# Minibinder variants against a Bacillota ferredoxin

The target was ferredoxin from Bacillota.

Target sequence: MKTLAELEEIRKKMQSKVNIREHGSNVTRIVVGMATCGIAAGARPVLNKIAEEVAKRNLKDVIVTQTGCIGICQYEPVVEVYVPGQEKVTYVKMTPEKAVRMVNDHIVNGNVVYEYTIGAVAK

Starting binder sequence: GLFEIDGYDVLDMEITKKGVAMLYKEDEYGEIYVIPFPDDEFEDLAEFFEDILDELKENDLETYERSRDRVEEMIRELREWIAENQ

Predicted structure:
Amino acid sequence: MKTLAELEEIRKKMQSKVNIREHGSNVTRIVVGMATCGIAAGARPVLNKIAEEVAKRNLKDVIVTQTGCIGICQYEPVVEVYVPGQEKVTYVKMTPEKAVRMVNDHIVNGNVVYEYTIGAVAK
Amino acid sequence: GLFEIDGYDVLDMEITKKGVAMLYKEDEYGEIYVIPFPDDEFEDLAEFFEDILDELKENDLETYERSRDRVEEMIRELREWIAENQ
Repeated sequence: MKTLAELEEIRKKMQSKVNIREHGSNVTRIVVGMATCGIAAGARPVLNKIAEEVAKRNLKDVIVTQTGCIGICQYEPVVEVYVPGQEKVTYVKMTPEKAVRMVNDHIVNGNVVYEYTIGAVAK
Repeated sequence: GLFEIDGYDVLDMEITKKGVAMLYKEDEYGEIYVIPFPDDEFEDLAEFFEDILDELKENDLETYERSRDRVEEMIRELREWIAENQ
């Protein structure tokens, strides 16, 4: 049985994970497109893998969200990454394996995986 | 939704094959957040859901009756995963 203080810590943890707007400028957002064409292209396994990597690495200050429309269906699954102080990075044709590399290289180590970006793939 | 936490509507939970519980919640603007919990937090999370049910039963019977079955299932899913993977 957990104490009341331990249960309150779990509640606070959930609250702190969700407060993006007014916390410091150091919150990274990973947005997975889950529109119908994205789901058909395999967006759910990509979302699941990203969430698994964030959890297993205990990445703090990283928020994972899903959205219904990013608007570039021919490139689904699409993942957008917002790092404070940097331009948005849009990854396209993502797979679970590519998501692992993206989390490791970009989210953990700060190195954008250029070959997965829309700018690289659309050329 | 199932219940509200700090202004967010908790929608559902699922556990991935690799043992991560993904909690889905929605803010007032309709954005859905995915909050991942690793398996060493599953018992804590299950106890948190039990506390939520107790609060709902005392303070919001309508929500309790609406959401009780799914929240109890979520608690069982967390504990069954622990039992099968311990």

All structures and effects on binding described here were computed, and none was measured in an experiment.

## The binder's sheet and first helix

Step 1, L23Y, was predicted to weaken binding greatly. In the starting design, L23 on the binder's strand 3 made no lasting contact with the target, and with tyrosine there the binder could not be placed reliably. No lost contact explained the result, though the larger ring may have disturbed the packing around the strand. The edit was dropped.

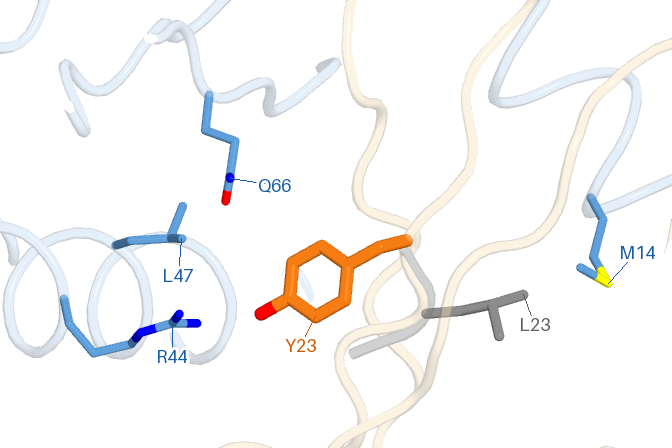
Binder edit L23Y overlaid on the earlier design's pose, with the old side chain in gray, the new one in orange and target M14, R44, L47 and Q66 in blue. Here and below, any dashes link polar atoms that lie close in one sampled model; some don't hold up in repeat predictions, and the text doesn't count them.

Step 2, Y24L+L45V, gave a large predicted loss. Binder Y24, on strand 3, had hydrogen-bonded to target R44, while L45, in the binder's helix 1, had no consistent partner on the target. The variant's binding position was uncertain. Leucine cannot make tyrosine's hydrogen bond, and valine suits a helix less well than leucine, so either edit could have contributed. Neither was kept.

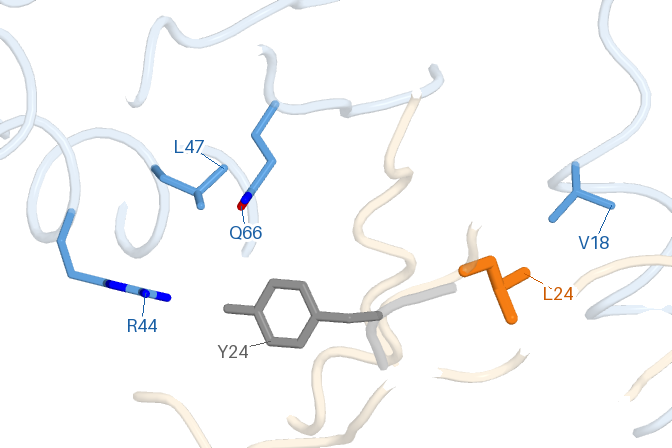
Binder edit Y24L overlaid on the earlier design's pose, with target V18, R44, L47 and Q66.

In step 3, E31H+E55D was predicted to weaken binding. On the binder's strand 4, E31 had formed a salt bridge with target R29 and a hydrogen bond with target T65. In helix 1, binder E55 had paired with target R11. No dependable model of the new complex emerged, but histidine lacks the negative charge and aspartate has a shorter reach, so either arginine pairing may have suffered. The starting design stayed in place.

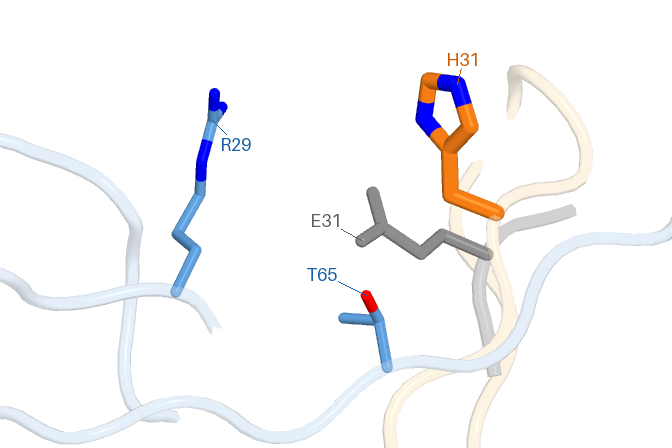
Binder edit E31H with target R29 and T65.

Step 4, P36L+F48V, produced a large predicted loss. Binder P36, on strand 4, had rested against target A51, V54 and A55, with a backbone hydrogen bond to target K17. Binder F48, in helix 1, had lain against target R11 and M14. The variant's contacts could not be established. Leucine may have fitted poorly where the compact proline sat, and valine would cover less surface than a phenyl ring. Both edits were discarded.

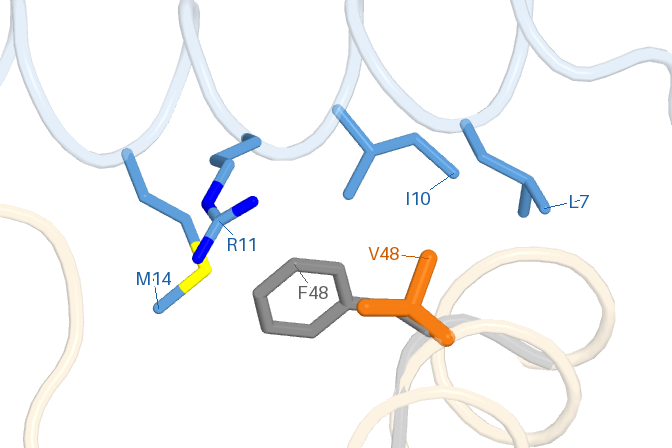
Binder edit F48V overlaid on the earlier design's pose, with target L7, I10, R11 and M14.

For step 5, E31D+F48V, the prediction was a loss, and the starting design remained the best design so far. Again the complex could not be modelled with confidence. Aspartate kept the charge of binder E31 but may have fallen short of target R29. Two losses sharing F48V suggested that the ring against target R11 and M14 mattered, although that edit was never tried alone.

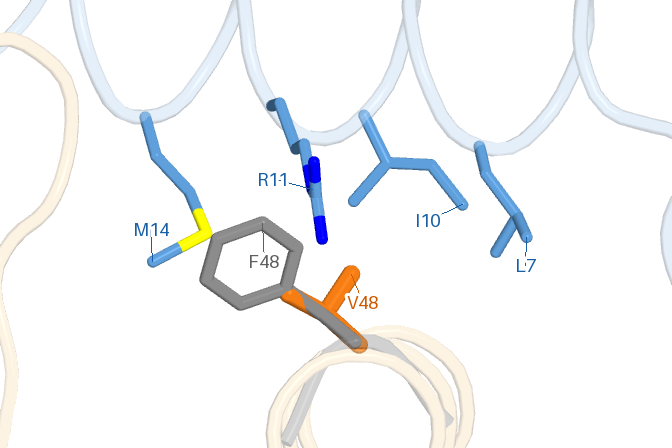
Binder edit F48V with target L7, I10, R11 and M14.

## Loop and helix contacts with the target's helices

Step 6, K18G, was predicted to strengthen binding greatly. In the binder loop between strands 2 and 3, K18 had leaned against target E52, whereas G18 hydrogen-bonded to that residue through its backbone. Lysine beside glutamate might look favorable, but the two had formed no salt bridge. Glycine allows backbone angles that other residues disfavor, which probably let the loop settle against the target helix. This variant became the best design so far.

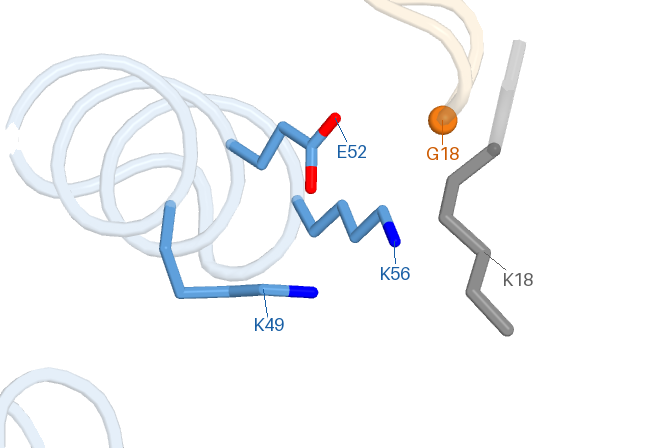
Binder edit K18G with target K49, E52 and K56.

Step 7, E47L+D51M, brought a predicted gain. In the binder's helix 1, E47 had formed a salt bridge with target K2, and D51 one with target R11. Afterward, L47 still touched target K2, and M51 lay against target L7 and R11. Lysine and arginine have long carbon chains beneath their charged tips, and nonpolar contact with these and with target L7 may have outweighed the two lost bridges. The edits were carried forward together, with their separate shares unknown.

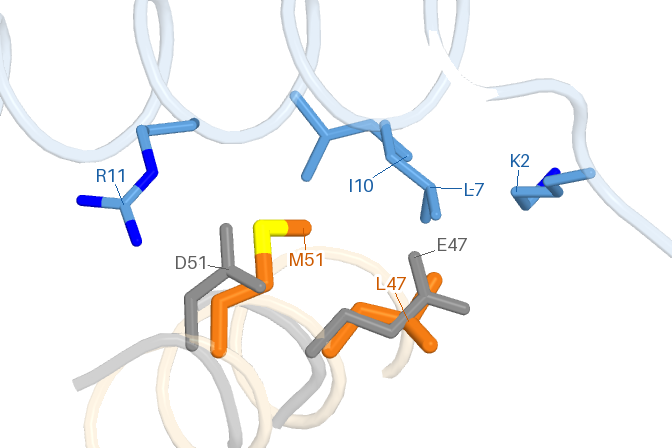
Binder edits E47L+D51M with target K2, L7, I10 and R11.

## Strands 3 and 4 and the adjoining loop

In step 8, M22F was predicted to weaken binding sharply. Binder M22, on strand 3, had nestled against L47, N48 and A51 on a target helix. With phenylalanine, the model gave no trustworthy arrangement of the two chains. A flexible methionine can follow a helix surface, and the rigid, wider ring probably could not fit the same space. M22 was retained.

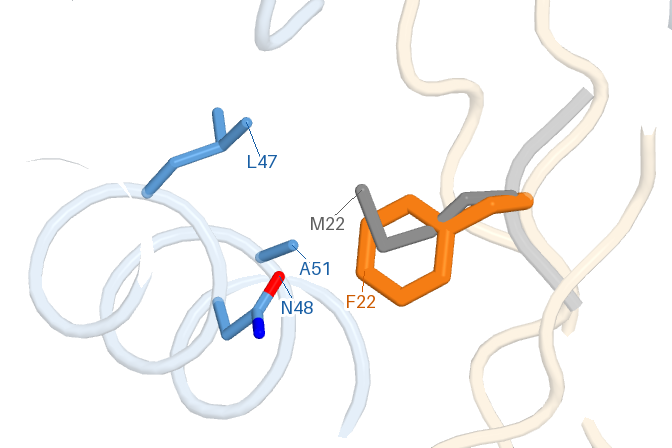
Binder edit M22F with target L47, N48 and A51.

Step 9, G18K+P36V, led to a large predicted loss and was not kept. The backbone of binder G18 had hydrogen-bonded to target E52 and K56, whereas lysine only rested against them. Binder V36 kept proline's contacts with target A51 and A55 but traded target V54 for E52. Elsewhere, binder T16 lost contact with target N48, and binder Y8 replaced D6 as the partner of target N19. Undoing step 6 could account for much of the loss, so the effect of valine remained unclear.

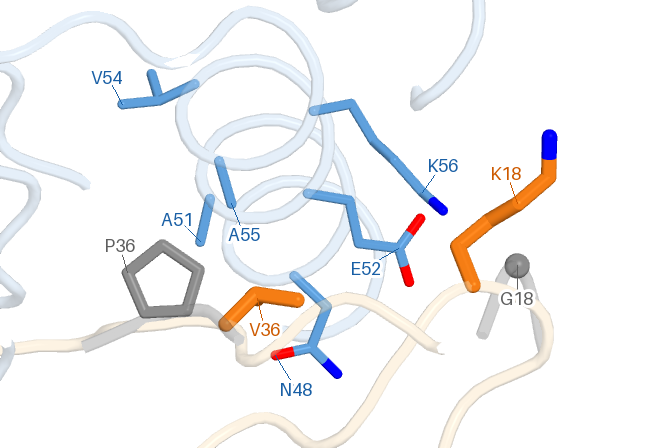
Binder edits G18K+P36V with target N48, A51, E52, V54, A55 and K56.

Step 10, I32Y, was predicted to weaken binding. On the binder's strand 4, both residues lay against target Q66 and made the same backbone-to-backbone hydrogen bond with it, so the contacts did not explain the loss. One possibility is that the branched isoleucine better supported the strand where it paired with the target's own. I32 stayed.

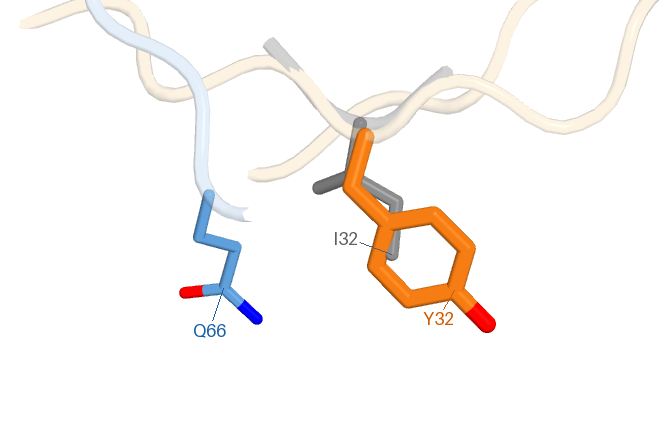
Binder edit I32Y with target Q66.

With Y24F, step 11 yielded a predicted gain. Binder Y24 had hydrogen-bonded to target R44 and touched target Q66. F24 gave up the hydrogen bond, stayed against Q66 and added contact with target L47. Removing the hydroxyl may have let the ring sit more comfortably beside that leucine, suggesting that the bond to the arginine was dispensable. F24 became part of the best design so far.

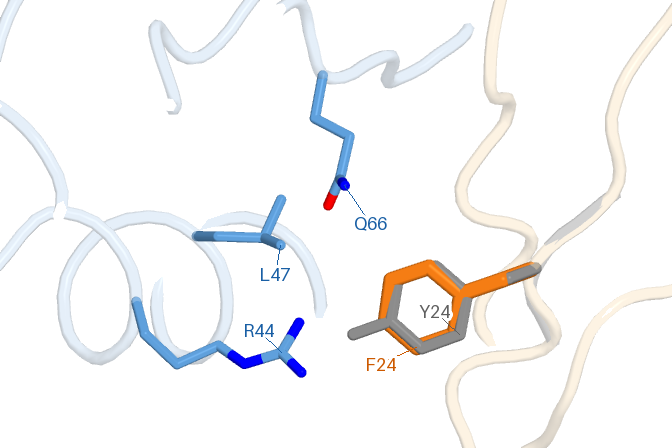
Binder edit Y24F with target R44, L47 and Q66.

## Strands 1 to 3, facing target V18 to R21 and R44

Step 12, I5T+F24Q, left predicted binding about the same. On the binder's strand 1, I5 had sat against target V18, while T5 only grazed target Q15 and V18. Binder Q24 replaced the ring's contacts with a hydrogen bond to target Q66. Binder D6, Y8 and K25 gained contacts with target I20, although D6 lost its hydrogen bond to target N19 and binder E41 its salt bridge to target K13. These changes may have balanced out, and the pair was not carried forward.

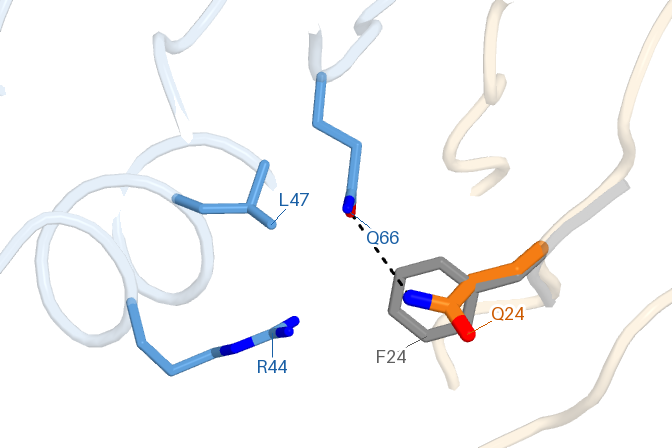
Binder edit F24Q with target R44, L47 and Q66.

In step 13, Y8S made no appreciable difference to predicted binding. On the binder's strand 2, Y8 had both lain against target R21 and hydrogen-bonded to it, and serine kept only the hydrogen bond. Binder Y33 now touched target R21, and binder I35 reached target V18, which may have made up for the missing ring. The best design so far kept Y8.

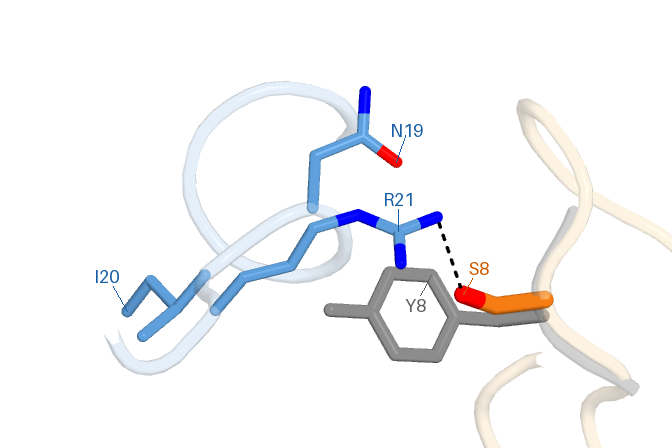
Binder edit Y8S with target N19, I20 and R21.

Step 14, K25Y, resulted in a predicted loss. From the binder's strand 3, K25 had hydrogen-bonded to the backbone of target V18 and I20. Tyrosine touched both residues but kept only the bond to V18, and binder Y33 and I35 also came against target I20. Lysine's flexible, charged tip can serve several backbone carbonyls at once, and the added packing apparently did not replace that. K25 was retained.

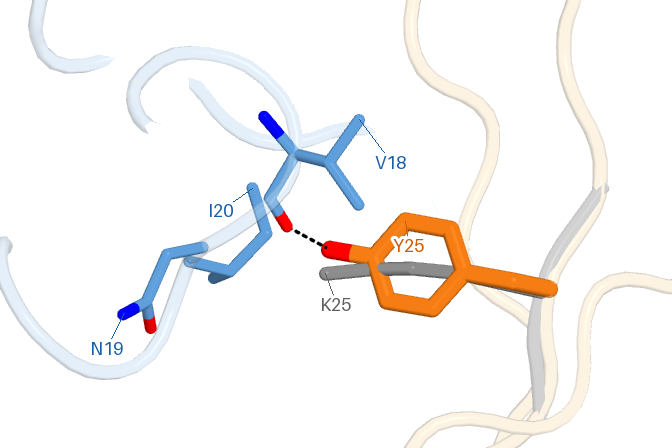
Binder edit K25Y with target V18, N19 and I20.

Step 15, F24E, was predicted to weaken binding. Binder E24 formed a salt bridge with target R44 but lost the ring's contacts with target L47 and Q66. Binder M22 picked up contact with that leucine, while binder E14 lost its own bridge to R44. The new charge thus seemed only to move an existing salt bridge, at the cost of the Q66 contact that both phenylalanine and glutamine had made. The edit was set aside.

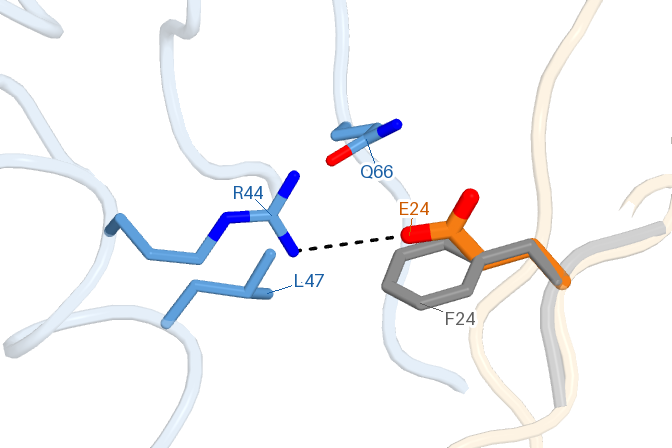
Binder edit F24E with target R44, L47 and Q66.

After step 16, E14R, predicted binding was essentially unchanged. On the binder's strand 2, the salt bridge from E14 to target R44 gave way to two positive charges close together. The contacts did not explain why this was tolerated, though the bridge may simply have contributed little. The edit was not adopted.

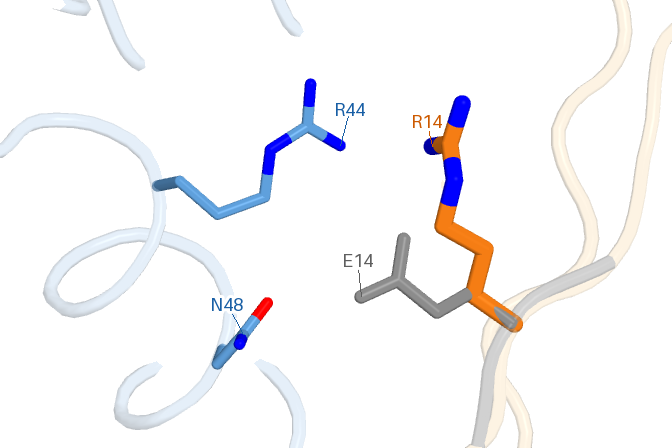
Binder edit E14R with target R44 and N48.

## The whole interface

The best design overall was the variant from step 11, carrying K18G+Y24F+E47L+D51M. It showed a large predicted gain over the starting design, and its interface was modelled with confidence.

Final binder sequence: GLFEIDGYDVLDMEITKGGVAMLFKEDEYGEIYVIPFPDDEFEDLALFFEMILDELKENDLETYERSRDRVEEMIRELREWIAENQ

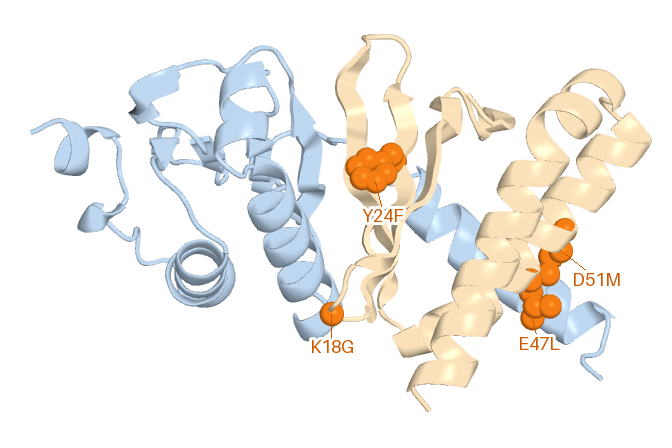
The whole final complex, with the target in pale blue, the binder in pale orange and the side chains that differ from the start as orange spheres.

The predictions favored a binder whose strand 4 paired with a target strand, through backbone hydrogen bonds from binder I32 and V34 to target Q66 and V64. Against the target helix running through L47 to A55, they favored glycine at binder position 18, a flexible methionine at 22 and phenylalanine over tyrosine at 24. Glutamine at 24 did about as well when combined with I5T, so a ring there did not appear essential.

Along the binder's helix 1, nonpolar L47, F48 and M51 covered target K2, L7, R11 and M14. Among polar contacts, the predictions supported binder K25 reaching the backbone of target V18 and I20. They were also consistent with keeping binder P36 and the glutamates at 31 and 55 opposite target R29 and R11, although these, like the helix's nonpolar residues, were changed only in paired edits. Binder positions 8 and 14 tolerated the one replacement tried at each.

The predictions argued against aromatic replacements at binder positions 22, 23, 25 and 32, lysine at 18 and glutamate at 24. Near target R44 in particular, a close fit appeared to matter more than pairing opposite charges.